# Mutational analysis of a minibinder against an OGFr domain-containing protein

The target was the opioid growth factor receptor (OGFr) conserved domain-containing protein from the Parcubacteria group.

Target sequence: MDDLKKPLIPFYLGLGPDNRGRMIDDILSWNSERLENVHDYIQWLFPLQDKSASNSSAPLLTKEEIDEFRNNPLLRAKILESFNKLMEFYGFVCRKEKDILVMARSNKFTEQSRNWLTKHNHNFLRITRILKCLMLLGLEEYARIFMTSLEKVYNDYQQIIGEETISYWRKAL

Starting binder sequence: MKTKREKLKARYRKEHRKLLKKYRKKAREESGGDIPYYSKELLKEFQKQAIQLNNDYLAALKQLDKEQ

Folding the sequences together gives this model.
């Protein structure tokens, strides 16, 4: 079995590029405009086991890779860095106080939400992916606190988000 | 005007970048090309050293917090 051709773990460790030649830390340094305008990075930051309809060349997690993400503190820390970057992009802040995870809308929520909180926005699918990935990779408490924040946003913006979207987010847990 | 905490973080980041460069070079040499491919042994070696570096950094932060 040839493990030399599995790029996801080296990418996540900062050792190798994604399929476009991009290093993870370069992607994580992008501003909000670039995070919104580039569409093919999200499957590398939040990989799943199932093929993406929008990016069929994205890497798929193997069972062995899932175990590595769940048990490796470097990979866990890097996934959380990716998560926090996307939370900032969506207008949230997440922190842990005395082992209690807290998430809230940041002071930039109104500004940042213009990127994603519009009818039929493609970020609704990215959010589903983030939730699924967190559950898959052993970061369930982060998925749950993010979902709690999404429920609060839904209460304020039901007409924009819609019942179908919130149903998909809930099912990702 | 960097604080002691900021200096520790900068030192850690610098050492981490050096470690990345070292293992990227090793991987290119072993694969014979420009794209680094990583054997299981090479990844394990990198991860062991990266974890030790991170643990040393966290220990230094903990010691600094005790001094305040």
């Amino acid at each position: 079995m040839d493990d030399l051709k599995k790029p996801l773990i080296p990418f996540y460790l900062g050792l190798g590029p994604d399929n476009r030649g991009r290093m993870i830390d370069d992607i994580l340094s992008w501003n909000s405009e670039r995070l919104e305008n580039v569409h093919d990075y999200i499957q590398w930051l939040f990989p799943l086991q199932d093929k993406s309809a929008s990016n069929s060349s994205a890497p798929l997690l193997t069972k062995e890779e899932i175990d590595e993400f769940r048990n490796n503190p470097l990979l866990r820390a890097k996934i959380l860095e990716s998560f926090n970057k996307l939370m900032e992009f969506y207008g949230f802040v997440c922190r842990k106080e005395k082992d209690i995870l807290v998430m809230a809308r940041s002071n930039k929520f109104t500004e940042q939400s213009r990127n994603w909180l519009t009818k039929h926005n493609h970020n609704f699918l990215r959010i589903t992916r983030i939730l699924k990935c967190l559950m898959l990779l052993g970061l369930e408490e982060y998925a749950r606190i993010f979902m709690t924040s999404l429920e609060k946003v839904y209460n304020d913006y039901q007409q924009i988000i819609g019942e179908e979207t919130i149903s998909y987010w809930r099912k990702a847990l | 005007m960097k604080t002691k905490r900021e200096k520790l973080k900068a030192r850690y980041r610098k050492e981490h970048r050096k470690l990345l460069k070292k293992y990227r070079k090793k991987a290119r040499e072993e694969s014979g090309g420009d794209i680094p491919y990583y054997s299981k042994e090479l990844l394990k070696e990198f991860q062991k050293q990266a974890i030790q570096l991170n643990n040393d950094y966290l220990a230094a932060l903990k010691q600094l917090d005790k001094e305040q």

All structures and binding outcomes described here were computed rather than measured.

## Design 1: p.His16Arg and p.Tyr37Ala

The variant carrying p.His16Arg and p.Tyr37Ala was predicted to bind far worse than the starting sequence, which remained the parent. Binder Tyr37, in the loop between the helices, had rested against target Leu4, whereas His16 in helix 1 had no stable contact. The variant could not be placed reliably, possibly because the aromatic ring was lost.

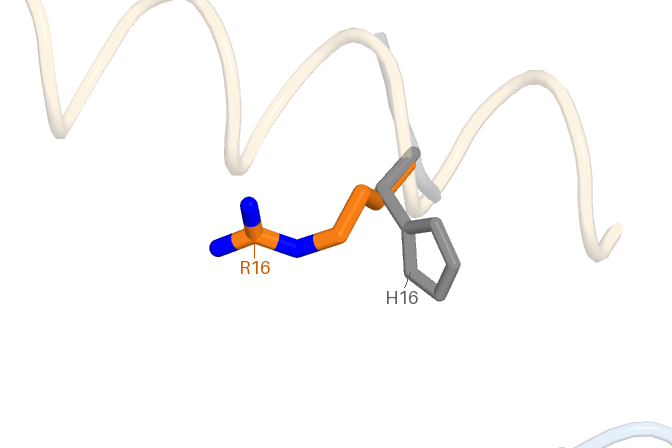
p.His16Arg overlaid on the parent pose, with the old side chain gray and the new one orange; target residues, blue in close-ups, are too distant to appear. Only one of the repeated predictions is pictured each time, with dashes for its possible hydrogen bonds; the text counts only contacts that most of the models share.

## Design 2: p.Tyr37Glu and p.Gln49Glu

The p.Tyr37Glu and p.Gln49Glu changes seemed to hurt predicted binding severely and were discarded. No dependable pose emerged. Because binder Gln49 in helix 2 had no steady partner, the likelier cause was the carboxylate replacing the ring beside hydrophobic target Leu4.

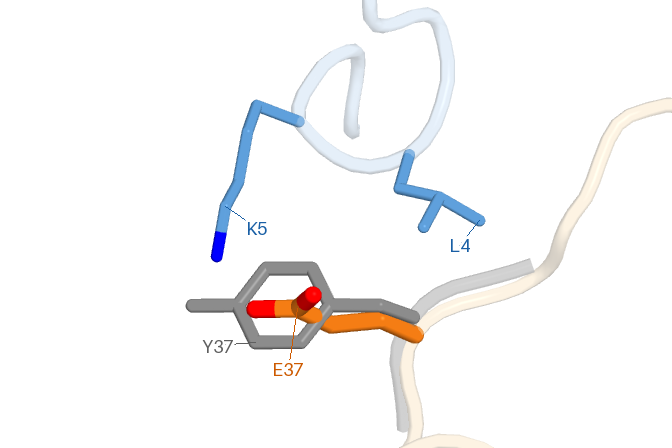
p.Tyr37Glu overlaid on the parent pose, with target Leu4 and Lys5.

## Design 3: p.Leu20Phe

In predicted binding, p.Leu20Phe made the binder inferior to the parent sequence, which was retained. Binder Leu20 in helix 1 had lain against target Gly14 and Leu15, but Phe20 met target Met23, Asp25 and Asp26 in a different pose. The ring may have been too bulky for the original site.

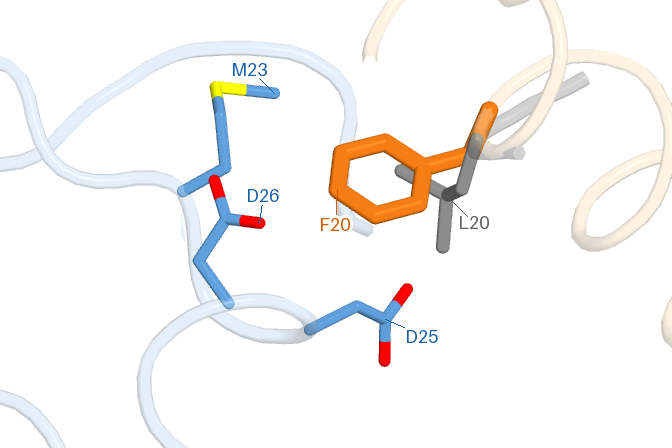
p.Leu20Phe with target Met23, Asp25 and Asp26, the parent overlaid on the new pose.

## Design 4: p.Glu30Leu and p.Asn54Tyr

With p.Glu30Leu and p.Asn54Tyr, predicted affinity rose, and this design became the parent sequence. Binder Asn54 in helix 2 had made no stable contact, whereas Tyr54 covered target Pro73, Leu74 and Ala77, a nonpolar patch suited to an aromatic ring. This plausibly outweighed the lost contact between binder Gln47 and target Leu74. Binder position 30 had no steady partner before or after, although its contribution was not isolated.

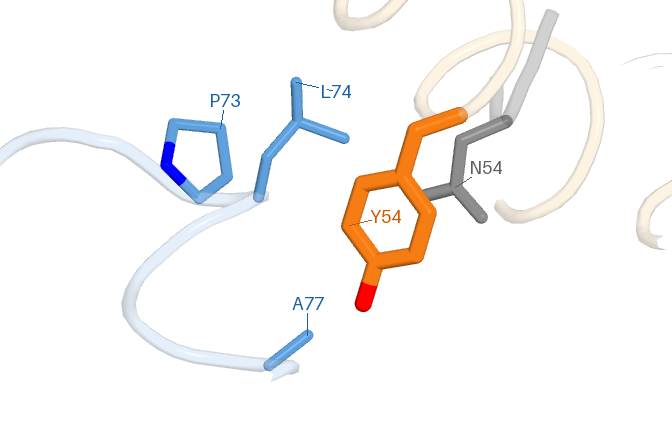
p.Asn54Tyr with target Pro73, Leu74 and Ala77.

## Design 5: p.Leu43Glu and p.Ile51Val

After p.Leu43Glu and p.Ile51Val, modelled binding deteriorated sharply, and neither was kept. In helix 2, binder Leu43 had contacted target Pro10, and binder Ile51 had contacted target Pro73 and Leu74. The variant had no reliable pose, perhaps because one hydrophobic contact acquired a charge while the other was trimmed.

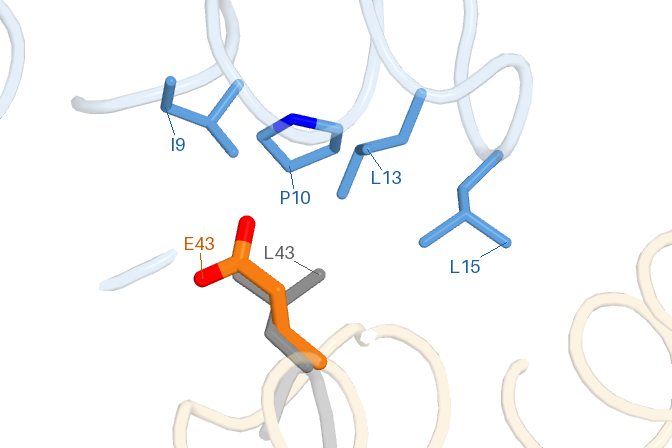
p.Leu43Glu with target Ile9, Pro10, Leu13 and Leu15.

## Design 6: p.Leu20Phe and p.Leu43Phe

The variant combining p.Leu20Phe and p.Leu43Phe was predicted to bind much worse and was dropped. The pose changed: binder residue 20 traded target Gly14 and Leu15 for Met23, Asp25 and Asp26, and residue 43 traded target Pro10 for Pro17 and Met23. The resemblance to design 3 suggested that Phe20 drove the rearrangement.

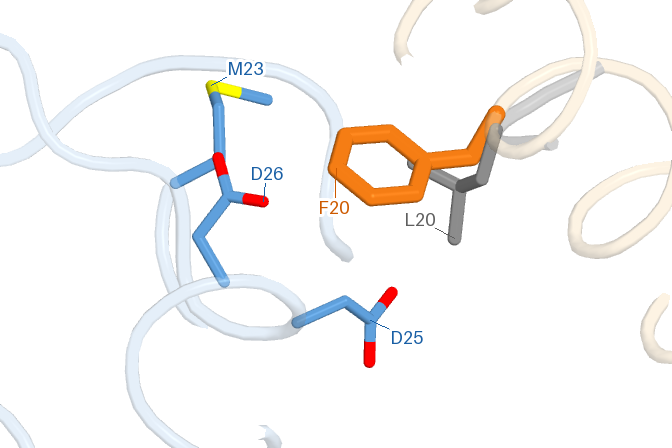
p.Leu20Phe with target Met23, Asp25 and Asp26, the parent superimposed on the new pose.

## Design 7: p.Gln47Asn

The p.Gln47Asn change seemed to help predicted binding and was carried forward. Binder Asn47 in helix 2 kept the hydrogen bonds that glutamine had made to target Glu68 and Asn72, but no longer leaned on target Leu13. No new contact explained the gain, though the shorter amide may have fitted more easily.

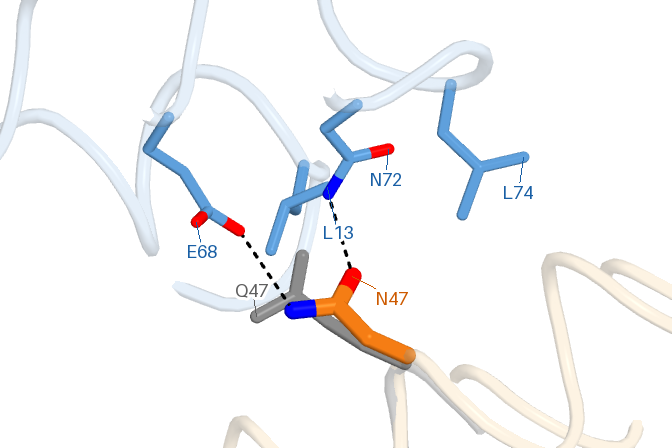
p.Gln47Asn with target Leu13, Glu68, Asn72 and Leu74.

## Design 8: p.Leu43Phe and p.Phe46Ile

In modelled binding, p.Leu43Phe with p.Phe46Ile left the binder inferior to the parent sequence, and both were rejected. Binder residue 43 exchanged target Pro10 for Leu4, Ile9, Leu13 and Glu68, while residue 46 kept target Leu15 but lost Leu13. The binder loop rearranged its contacts around target Asp3 and Leu4, and binder Tyr54 lost target Pro73. Relocating the ring apparently disturbed packing across the interface.

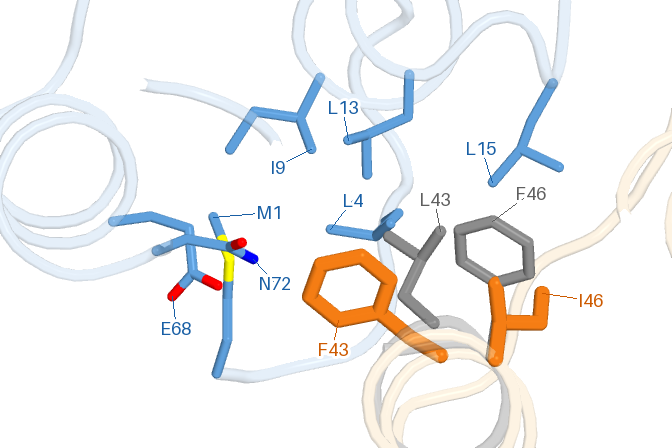
p.Leu43Phe and p.Phe46Ile with target residues including Leu4, Ile9, Leu13, Leu15 and Glu68.

## Design 9: p.Tyr38Glu

With p.Tyr38Glu, predicted affinity fell steeply, so the parent sequence stood. Tyr38 in the binder loop had packed against target Pro10 and Leu15 and hydrogen-bonded to the Leu15 backbone. Glu38 contacted only target Leu4, the pose shifted, and binder Leu43 lost target Pro10. Glutamate presumably could replace neither the ring surface nor the hydroxyl donor.

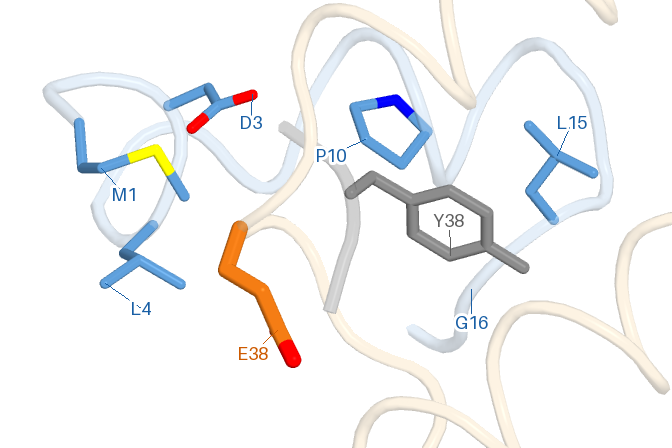
p.Tyr38Glu with target residues including Leu4, Pro10 and Leu15.

## Design 10: p.Ala50Arg and p.Ile51Val

Computed binding deteriorated greatly after p.Ala50Arg and p.Ile51Val, and the pair was discarded. Binder Ala50 had grazed target Leu74, and binder Ile51 had covered target Pro73 and Leu74. No trustworthy pose remained. Arginine may have crowded this nonpolar patch, but Val51, shared with design 5, could also have been responsible.

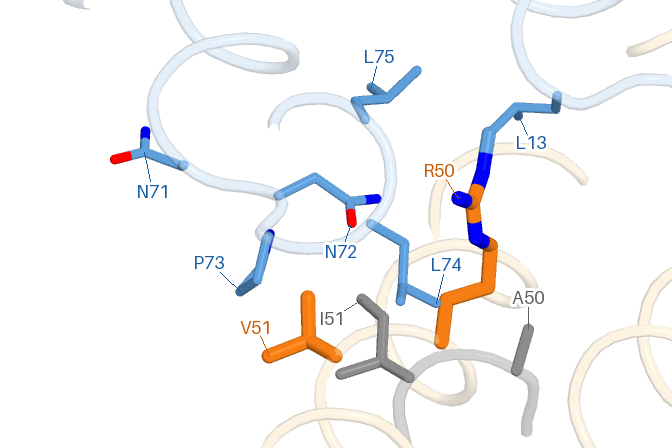
p.Ala50Arg and p.Ile51Val with target residues including Leu13, Asn72, Pro73 and Leu74.

## Design 11: p.Tyr37Arg and p.Gln52Pro

The variant with p.Tyr37Arg and p.Gln52Pro was predicted to bind better and became the parent sequence. Binder Arg37 only brushed target Leu4, where tyrosine had packed, and binder position 52 had no stable contact in either form. The contacts did not explain the gain. Arginine might suit the nearby acidic target residues Asp2 and Asp3, but it was not tested apart from the proline, which usually strains a helix.

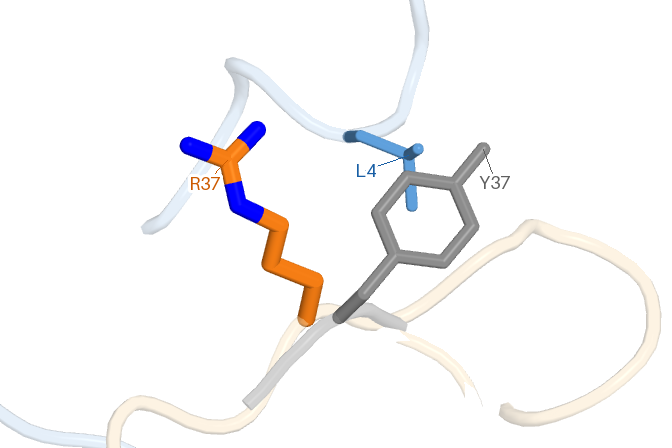
p.Tyr37Arg with target Leu4.

## Design 12: p.Ala27Gly and p.Glu41Ser

The p.Ala27Gly and p.Glu41Ser changes appeared to help modelled binding, and both were kept. Binder Glu41 in helix 2 had lacked a steady partner, whereas Ser41 hydrogen-bonded to target Asp2 through both backbone and side chain. Removing a carboxylate may also have relieved repulsion. Binder position 27 still made no stable contact, though an indirect effect remained possible. Elsewhere, binder Leu30 reached target Leu4, binder Ile35 reached target Pro17, and binder Tyr38 formed a main-chain hydrogen bond with target Lys5.

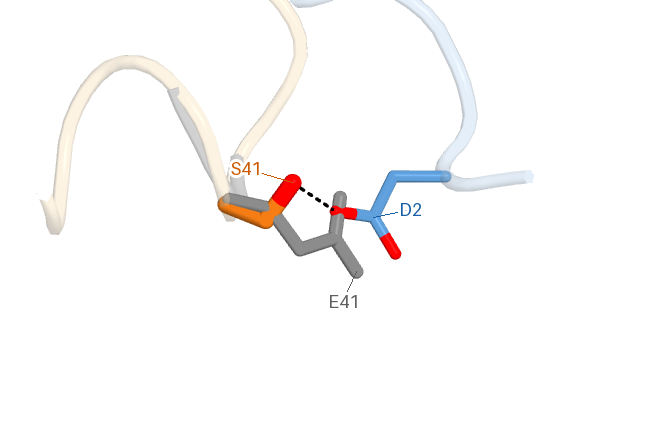
p.Glu41Ser with target Asp2.

## Design 13: p.Tyr12Val and p.Pro36Ser

In predicted binding, p.Tyr12Val and p.Pro36Ser placed the binder below the parent sequence, which was retained. Binder residue 12 lost a glancing contact with target Leu74, and the light contacts of loop residue 36 moved from target Leu15, Gly16 and Pro17 to Leu4, Lys5 and Pro7. Binder Arg24 gained target Met23, but binder Leu30 and Ser39 lost packing, and Tyr38 lost its hydrogen bond to target Leu15. Proline may have held the loop in shape.

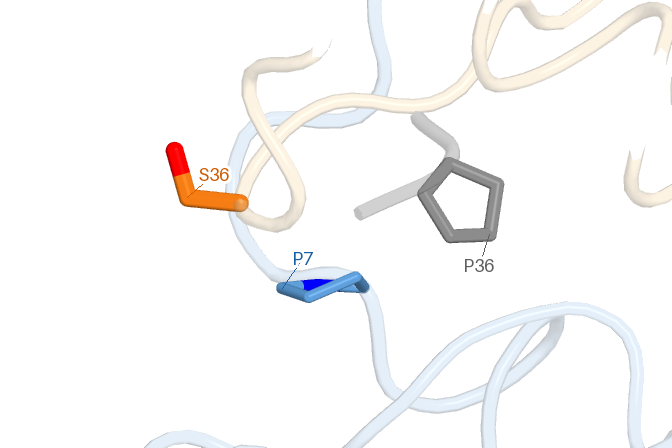
p.Pro36Ser with target Pro7, the parent overlaid on the new pose.

## Design 14: p.Arg24Asn and p.Arg37Tyr

With p.Arg24Asn and p.Arg37Tyr, computed affinity went down, and neither was adopted. Binder Arg24 in helix 1 had hydrogen-bonded to the target Gly14 backbone and lain against Leu15; the shorter Asn24 only bonded to the Leu15 backbone. The restored binder Tyr37 lacked the contact with target Leu4 that Arg37 had by then made. The contacts gained by binder Leu30, Ile35 and Tyr38 in design 12 also disappeared, suggesting a less well seated loop.

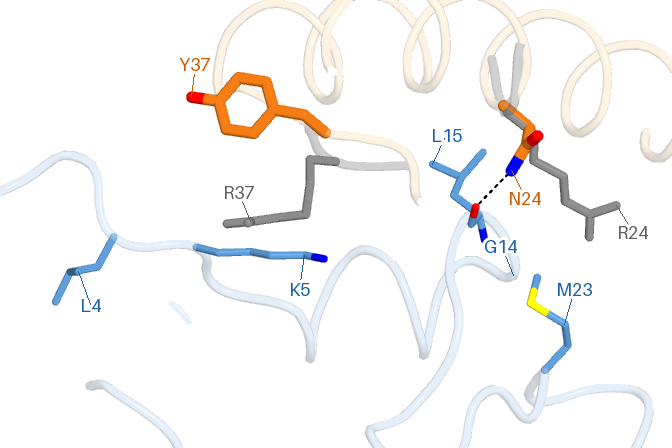
p.Arg24Asn and p.Arg37Tyr with target Leu4, Lys5, Gly14, Leu15 and Met23.

## Design 15: p.Pro36Ser and p.Leu43Arg

After p.Pro36Ser and p.Leu43Arg, predicted binding deteriorated, and the parent sequence was kept. Binder Leu43 had contacted target Lys5 and Pro10; Arg43 lay along target Ile9, Pro10 and Leu13 and formed a salt bridge with Glu68. Binder Ser36 skimmed target Pro7 and Pro17, leaving Leu15 and Gly16. Although binder Arg24 gained target Met23, binder Leu20 lost target Leu15, and binder Leu30 and Arg37 lost target Leu4. These losses probably outweighed the salt bridge and, as in design 13, may have reflected a looser loop.

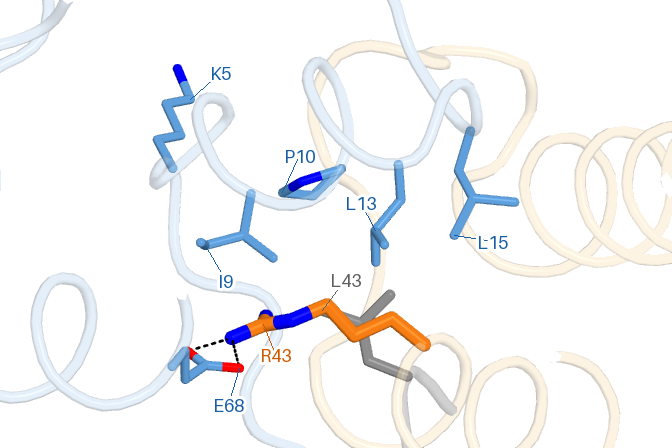
p.Leu43Arg with target Lys5, Ile9, Pro10, Leu13, Leu15 and Glu68.

## Final sequence and target preferences

Design 12 was the best overall, with far better predicted binding than the start and a confidently modelled interface. It carried p.Ala27Gly, p.Glu30Leu, p.Tyr37Arg, p.Glu41Ser, p.Gln47Asn, p.Gln52Pro and p.Asn54Tyr.

Final binder sequence: MKTKREKLKARYRKEHRKLLKKYRKKGRELSGGDIPRYSKSLLKEFNKQAIPLYNDYLAALKQLDKEQ

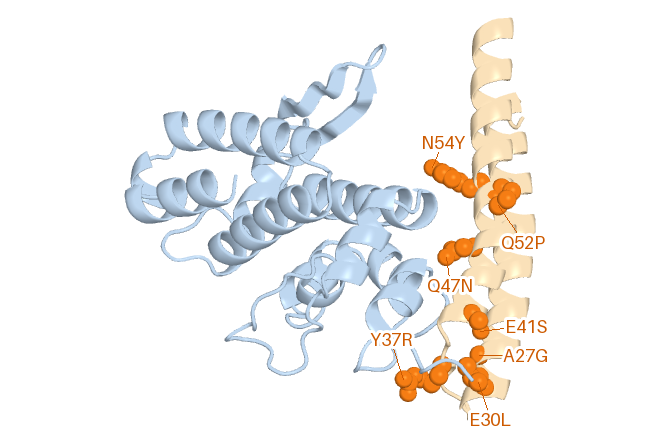
The final complex, with the target pale blue, the binder pale orange and side chains that differ from the start as orange spheres.

The predictions favored hydrophobic coverage of two target patches. Around target Pro10 and Leu13 to Leu15, this came from binder Tyr38, leucines at 20 and 43, Phe46 and the long side chain of Arg24, with Tyr38 and Arg24 also bonding to the target backbone. At target Pro73, Leu74 and Ala77, it came from aliphatic Ile51 and aromatic Tyr54 of the binder. Short polar binder residues were favored alongside: Asn47 facing target Asn72, and Ser41 facing target Asp2. The preferred binder loop held Pro36 and placed Arg37 beside target Leu4.

The clearest substitutions to avoid in the binder were phenylalanine at 20 and glutamate at 38, each tested alone. On the weaker evidence of paired mutations, the predictions also disfavored charged or aromatic residues at 43, alanine or glutamate at 37, serine at 36, arginine at 50, and smaller side chains at 24, 46 and 51.